# Reading a nanobody interface on a CoA-binding protein

A proline ends the target chain, its ring capping a tail that lies against the binder. The target is a CoA-binding domain-containing protein from Burkholderiales, and the binder is a 124-residue nanobody. Every structure and every verdict on binding here comes from computation, not measurement.

Target sequence: MNERATLQRILERDRVIAVVGLSNRPHRPSYSVSAYMQSRGYRIVPINPKYSNDTAGVLGERCFATLTEAVAALADEGLPIDLVNVFRRPEEVMPVADEAVRIKARSLWLQLGVINYVAAEHAEAAGLDVAMDLCVKVEHARILGATHHQDSPAPRILRP

Starting binder: QWQLVESGGGLVQAGGSLRLSCTASGRVRRLNHVGWYRQTAGNEREWVAYISGGGKTYYADSVKGRFTISRDNAKNTVYLQMNSLKPEDTAVYYCAAVRFRWSGGKYVPSSVSWGQGTPVTVSS

Predicted structure:
Amino acid sequence: MNERATLQRILERDRVIAVVGLSNRPHRPSYSVSAYMQSRGYRIVPINPKYSNDTAGVLGERCFATLTEAVAALADEGLPIDLVNVFRRPEEVMPVADEAVRIKARSLWLQLGVINYVAAEHAEAAGLDVAMDLCVKVEHARILGATHHQDSPAPRILRP
Amino acid sequence: QWQLVESGGGLVQAGGSLRLSCTASGRVRRLNHVGWYRQTAGNEREWVAYISGGGKTYYADSVKGRFTISRDNAKNTVYLQMNSLKPEDTAVYYCAAVRFRWSGGKYVPSSVSWGQGTPVTVSS
């Protein structure tokens, strides 16, 4: 856990990040960190019961109440959840770690200030790569650098 | 660093066939919603074909019955099989990864990532 090789493997392998506790307020760390990861090409999947019925979504993505519901919806798109990134109080982490194991996520990332050794060890024992008490944005910038992907507006003639 | 890379273009006689490939390289997001477009000098890009994340396919009237779009998710690759080619199919062909955003309770198109293009010339 937290070895450079582990962090680099997570950041290079994983593409779909479920963010548990993602706020819809732009000034919150969960929002700004997720916006950074989105700008680097990762798919963000917001997990927060408070916003799960919101037609506006969070960061332009549909918000789900649970990881299990998100997995079901993403299966229709042919996408797994690779990385579970957790912005929760330490005492709330174990149920999230259990669900991450149950959905067979590849990685569990407990954000900066989120420390739960029992939950982290549980996820590692189940075969997940684990990072704890680190900011995924800071580690991405440090390990992979600041390569930015540029998108254009959708073509007006796009037809399904 | 990453990008979309088209391949398979070239010179072919009218009535011939080509197969174009669109592959994401590097640490790129998974290809999901992908379209093929083509462009001749001095004109806007023209939509040719589209495949959704769920595998549903759509075609412009000018290519329907002659072109087939398909995908191989294990290779993160989308193909355009072009049969019965005509001189008017001559263009630079671009693949485009189409991004959607959640708005008004549904996903709507929001942006496009383009490849560099692969030229196709159909001679008579």
């Amino acid at each position: 856990m937290n070895e450079r090789a582990t962090l680099q493997r997570i950041l290079e392998r994983d593409r779909v990040i479920a963010v548990v506790g993602l706020s819809n307020r732009p000034h919150r760390p969960s929002y700004s960190v997720s916006a950074y990861m989105q700008s680097r090409g990762y798919r963000i999947v917001p997990i927060n019961p408070k916003y799960s019925n919101d037609t506006a979504g969070v960061l332009g993505e549909r918000c789900f109440a649970t990881l299990t519901e998100a997995v079901a919806a993403l299966a229709d798109e042919g996408l797994p959840i690779d990385l579970v990134n957790v912005f929760r109080r330490p005492e709330e982490v174990m149920p999230v770690a259990d669900e991450a194991v149950r959905i067979k996520a590849r990685s569990l990332w407990l954000q900066l200030g989120v420390i739960n050794y029992v939950a982290a060890e549980h996820a590692e024992a189940a075969g997940l790569d684990v990072a704890m008490d680190l900011c995924v944005k800071v580690e991405h910038a440090r390990i992979l650098g600041a390569t930015h992907h540029q998108d254009s507006p959708a073509p007006r003639i796009l037809r399904p | 660093q990453w990008q979309l890379v088209e391949s398979g273009g070239g010179l072919v006689q009218a009535g011939g066939s080509l197969r174009l490939s669109c592959t994401a390289s590097g640490r790129v997001r998974r290809l999901n919603h992908v379209g093929w477009y083509r462009q001749t000098a001095g004109n806007e890009r023209e939509w040719v074909a589209y495949i959704s994340g769920g595998g549903k396919t759509y075609y412009a009237d000018s290519v329907k019955g002659r072109f087939t779009i398909s995908r191989d998710n294990a290779k993160n690759t989308v193909y355009l099989q072009m049969n019965s080619l005509k001189p008017e199919d001559t263009a630079v062909y671009y693949c485009a990864a189409v991004r959607f955003r959640w708005s008004g309770g549904k996903y709507v198109p929001s942006s496009v990532s383009w490849g560099q293009g692969t030229p196709v010339t159909v001679s008579s």

Numbering runs sequentially along each chain and follows no antibody scheme. Each variant makes one change to the working design, the best binder so far.

## CDR3 and CDR2 at the target's loops

Tyr107Glu replaces a CDR3 tyrosine that lies against target Glu61 and Arg62, hydrogen bonding to the first and to the backbone of the second. Is it true that this variant binds more poorly than the starting design?

Prediction: Yes, binding is weaker. The variant cannot be placed reliably, so its contacts are unknown. Losing the ring and bringing a negative charge toward Glu61 may both hurt.

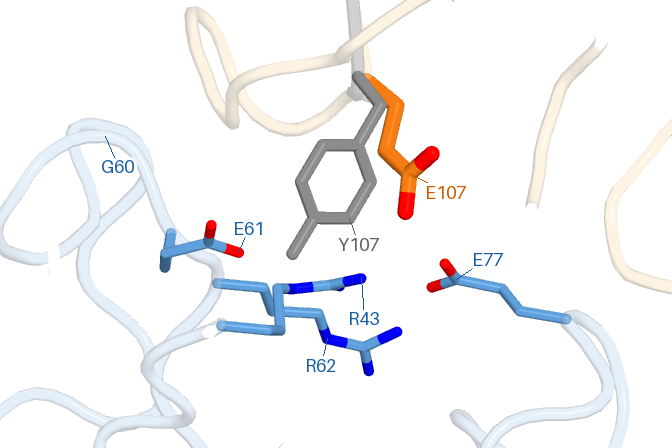
Tyr107Glu, with the old side chain gray, the new one orange, and target Arg43, Gly60, Glu61, Arg62 and Glu77 blue. Each close-up shows one of several predicted models, with close polar atoms joined by dashes; only those that persist from model to model count as bonds in the text.

Tyr58Lys alters a CDR2 residue resting on the target's terminal Pro160. Does binding get worse or better?

Prediction: Better, most likely, and Lys58 joins the working design. Lysine still touches Pro160, while binder Val112 loses contact with target Ala154. A flexible, positive side chain may suit the carboxylate at the chain's end.

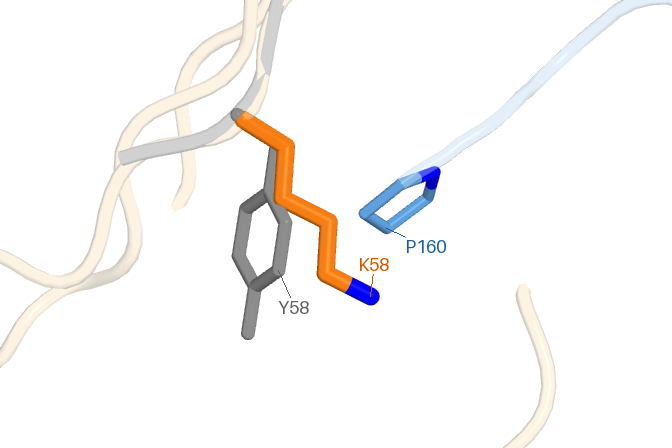
Tyr58Lys beside target Pro160, with the old binder laid onto the new pose.

## CDR1 and the tip of CDR3

Val28Tyr enlarges a CDR1 residue that touches target Arg40. Suppose someone says this impairs recognition. True?

Prediction: Not true; recognition stays about steady, and Val28 remains. Tyrosine leans on target Leu144. Binder Arg29 and Arg30 gain hydrogen bonds to the target backbone, but Arg27 loses its salt bridge to target Glu12, so gains and losses may cancel.

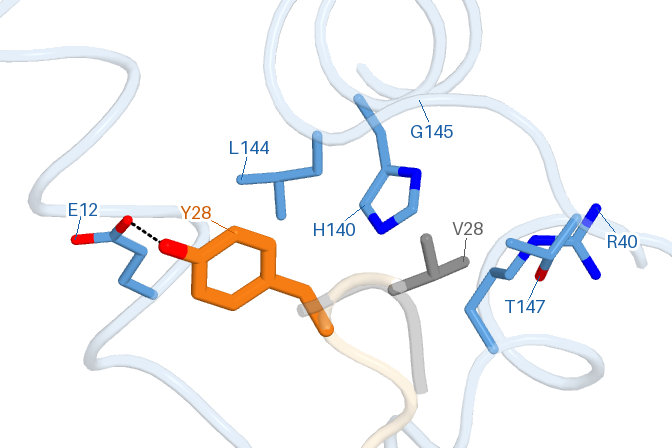
Val28Tyr among target residues including Glu12, Arg40 and Leu144.

Arg29Phe puts an aromatic ring at another CDR1 position lying against target Arg40. Does this variant bind more tightly or more loosely?

Prediction: More tightly, and Phe29 is carried forward. The ring covers target Arg40 and Gly41. It probably helps by removing a positive charge beside another and offering a flat face to the target's arginine.

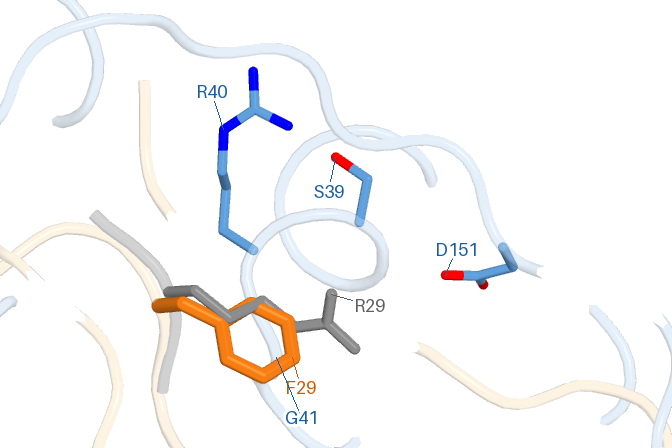
Arg29Phe with target Ser39, Arg40, Gly41 and Asp151.

Gly104Gln adds a side chain in CDR3, where glycine shares a backbone hydrogen bond with target Thr55. A colleague expects poorer binding. Do you agree?

Prediction: Binding is stronger instead, and Gln104 is kept. The backbone bond persists. Binder Arg27 and Lys58 gain contact with target Glu12 and Pro160 respectively, while binder Trp102 stops touching Thr55 and Ala56. Glutamine itself adds no contact, so the cause is unclear.

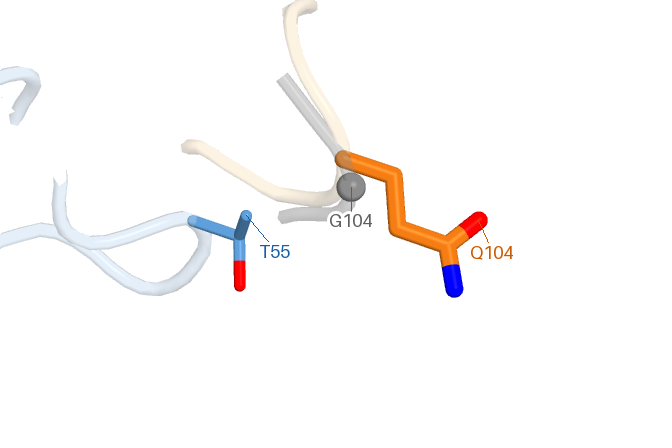
Gly104Gln beside target Thr55.

Arg30Ile removes a CDR1 arginine that lies across target Arg15, Gly41 and Tyr42, close to the like charge of Arg15. Its side chain hydrogen bonds to the backbone of target Leu11, and its backbone to that of Arg40. Is binding better or worse?

Prediction: Much worse, most likely. Isoleucine finds no lasting contact, the binder shifts, and its residues Arg27, Phe29 and Leu31 lose contacts. Arginine's reach and hydrogen bonding seem to outweigh the repulsion.

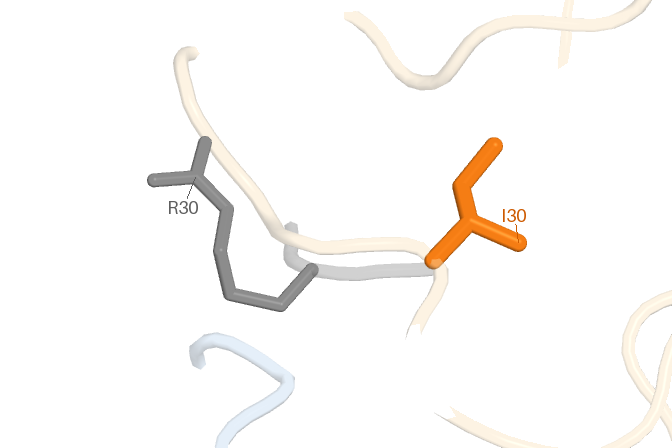
Arg30Ile, with the old binder laid onto the new pose and no target residue near enough to draw.

Asn32Trp brings bulk to a CDR1 position that only grazes target Gly41 and Arg43. The claim is that recognition suffers. True?

Prediction: True, it suffers greatly. The binder adopts a different pose, with no stable partner for tryptophan. There may simply be no room for so large a ring.

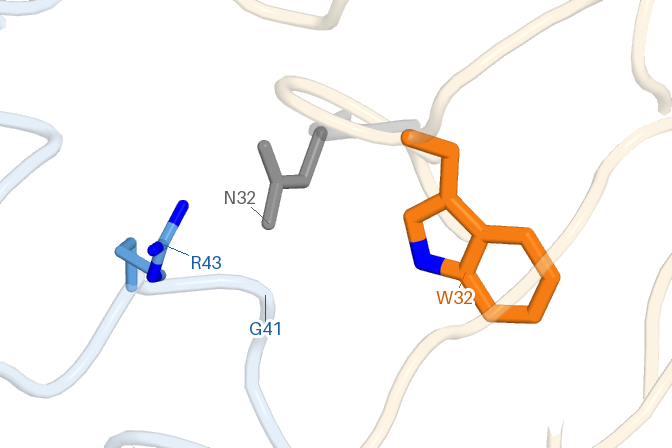
Asn32Trp with target Gly41 and Arg43.

## The base of CDR3 and the target's tail

Val112Arg replaces a CDR3 valine that pairs backbones with target Ser152 and nestles against it and Pro155. Is the hold tighter or looser?

Prediction: Far looser. Arginine makes no persistent contact, the pose moves, and binder Trp2, Arg27 and Tyr50 lose contacts. A compact, nonpolar side chain probably helps the two backbones lie together.

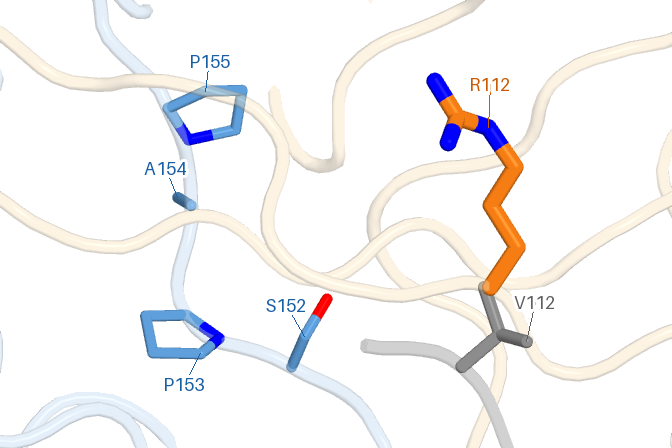
Val112Arg with target Ser152, Pro153, Ala154 and Pro155.

Ser111Tyr enlarges the neighbouring serine, which sits against target Asp151. Would a colleague be justified in expecting poorer binding?

Prediction: Yes, it is much poorer. Tyrosine only skims the tail, and the shifted binder loses CDR1 contacts despite new hydrogen bonds elsewhere. The space beside Asp151 appears to suit a small residue.

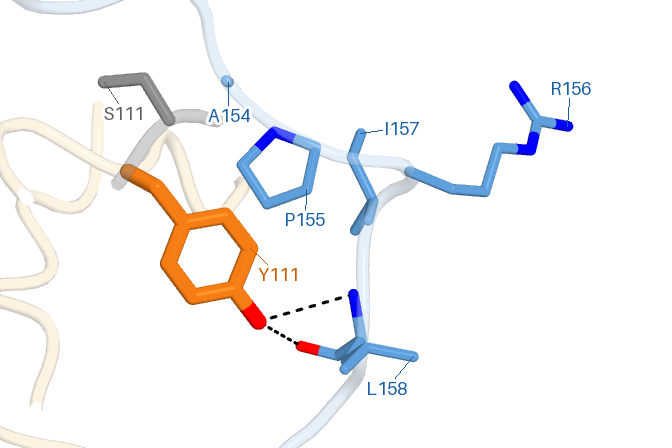
Ser111Tyr with target Ala154 through Leu158, the old binder laid onto the new pose.

Val98Ile lengthens a CDR3 side chain that touches target Leu158. Does binding worsen or improve?

Prediction: Most likely neither, so Val98 stays. Isoleucine keeps the Leu158 contact, suggesting that either branched hydrocarbon can meet this leucine.

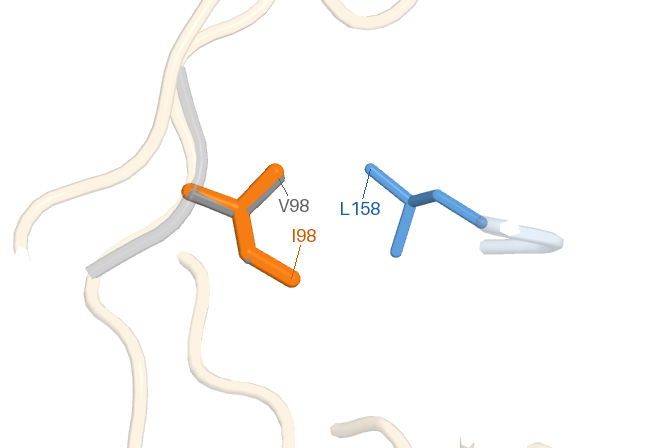
Val98Ile beside target Leu158.

## Around target Arg43, Leu158 and Glu77

His33Gln swaps a CDR1 histidine that only brushes target Arg43. This would impair recognition: true or false?

Prediction: True, and severely. Glutamine brushes Arg43 too, while binder Arg30 loses its hydrogen bond to target Leu11 and other contacts form. These differences do not readily explain so large a drop; histidine may support the loop's shape.

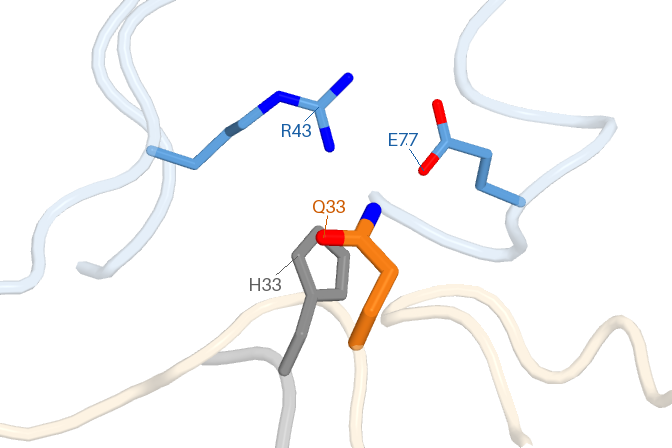
His33Gln with target Arg43 and Glu77.

Val98Tyr places a ring where the binder's valine meets target Leu158. Does it bind more tightly or more loosely than the working design?

Prediction: Much more loosely. Tyrosine loses Leu158 and scarcely reaches Ile157, and binder Phe100 parts from target Pro160. Since isoleucine is tolerated, this position seems to accept modest growth but not a bulky, polar-tipped ring.

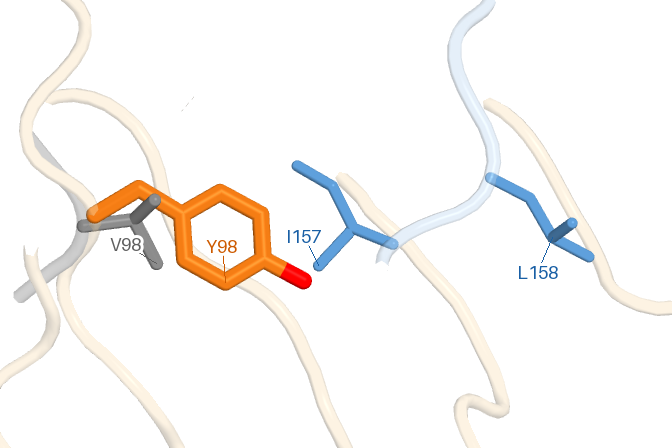
Val98Tyr with target Ile157 and Leu158.

Gly54Asn gives a side chain to a CDR2 glycine in faint contact with target Glu77, Gly78 and Leu79. Is it true that binding weakens?

Prediction: Yes, greatly. Asparagine touches Glu77 and hydrogen bonds to the backbone of target Asp76, but binder Arg27 loses target Glu12, and binder Asn73 loses its bond to target Arg15. Glycine may permit a turn or close approach that those other contacts depend on.

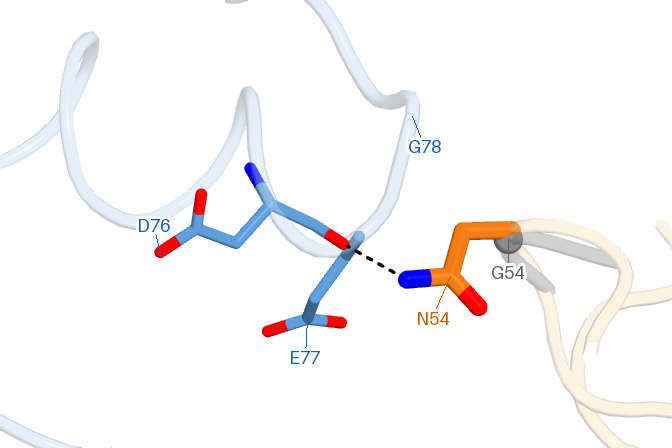
Gly54Asn with target Asp76, Glu77 and Gly78, the old binder laid onto the new pose.

## Across the binder's three loops

Ser103Arg introduces a charge in CDR3, where serine hardly meets target Thr55. Better binding, or worse?

Prediction: Probably neither, and Ser103 stays. Arginine makes the same glancing contact, perhaps because this side chain faces mostly solvent.

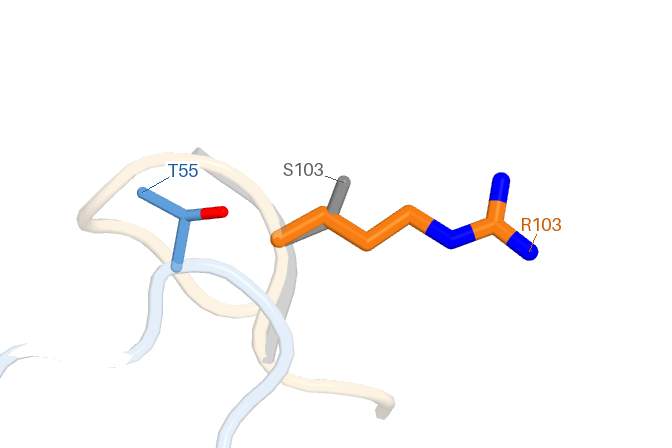
Ser103Arg beside target Thr55.

Val28Thr trades a methyl group for a hydroxyl in CDR1. In the current working design, this valine lies against target Leu144 and Thr147, and its backbone hydrogen bonds to His140. Is it fair to say recognition is impaired?

Prediction: Yes, badly impaired. Threonine bonds to the backbone of target Arg40 instead, the binder shifts, and its Phe29 leaves Arg40 and Gly41. Valine and the earlier tyrosine can both reach Leu144, so nonpolar contact there may matter more than size.

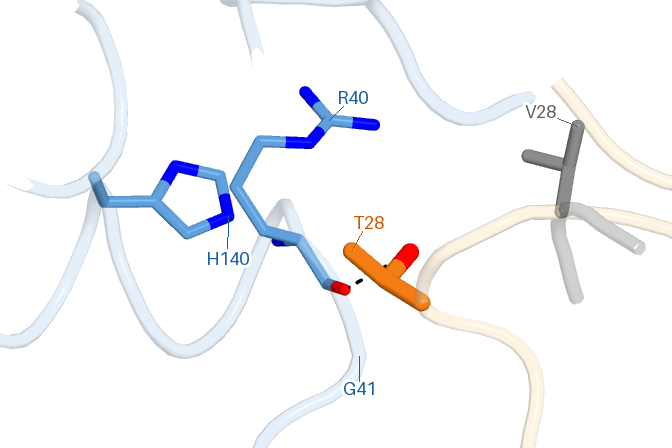
Val28Thr with target Arg40, Gly41 and His140, the old binder laid onto the new pose.

Tyr50Trp widens a CDR2 ring that spans target Leu158 and Pro160. Is binding tighter or looser?

Prediction: Looser. Tryptophan keeps Pro160 but loses Leu158, although binder Tyr37 and Trp47 gain contacts with the tail. Tyrosine's shape probably bridges the two residues better.

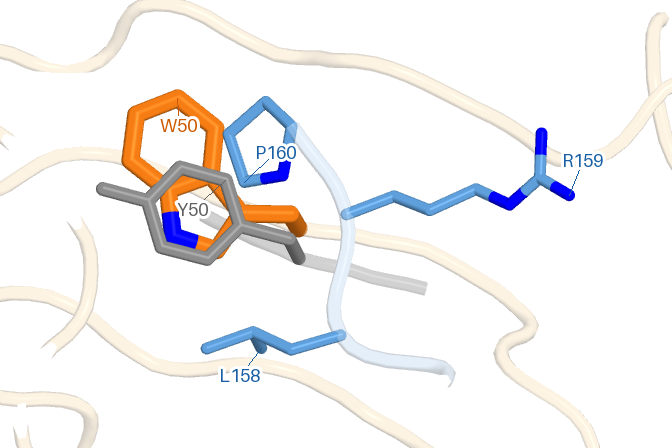
Tyr50Trp with target Leu158, Arg159 and Pro160.

## The interface as a whole

The best design carries Tyr58Lys, Arg29Phe and Gly104Gln. It is predicted to bind far better than the start, with a confidently modelled interface.

Final binder: QWQLVESGGGLVQAGGSLRLSCTASGRVFRLNHVGWYRQTAGNEREWVAYISGGGKTKYADSVKGRFTISRDNAKNTVYLQMNSLKPEDTAVYYCAAVRFRWSQGKYVPSSVSWGQGTPVTVSS

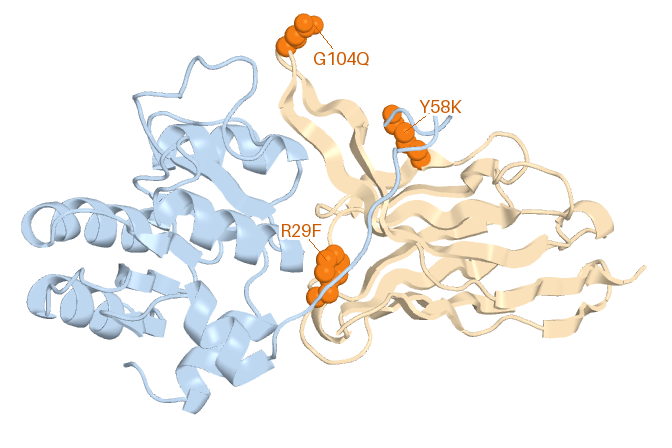
The final complex, target pale blue and binder pale orange, with the side chains from Tyr58Lys, Arg29Phe and Gly104Gln as orange spheres.

Along the target's tail, the predictions favor compact binder residues: serine at 111 beside Asp151, valine at 112 against Ser152 and Pro155, and valine or isoleucine at 98 against Leu158. Binder Tyr50 and a positive Lys58 suit the terminal Pro160.

In CDR1, they favor nonpolar surface at 28 for target Leu144, an uncharged ring at 29 over Arg40, and arginine at 30 reaching the Leu11 backbone. In CDR3, they favor Tyr107 against target Glu61 and Arg62, and Gln104 beside Thr55, while position 103 accepts serine or arginine.

They disfavor an acid at binder position 107, arginine at 112, threonine at 28, and large rings at 32, 98 or 111. They also favor keeping Asn32, His33 and Gly54, a reminder that light contact with the target does not make a residue safe to change.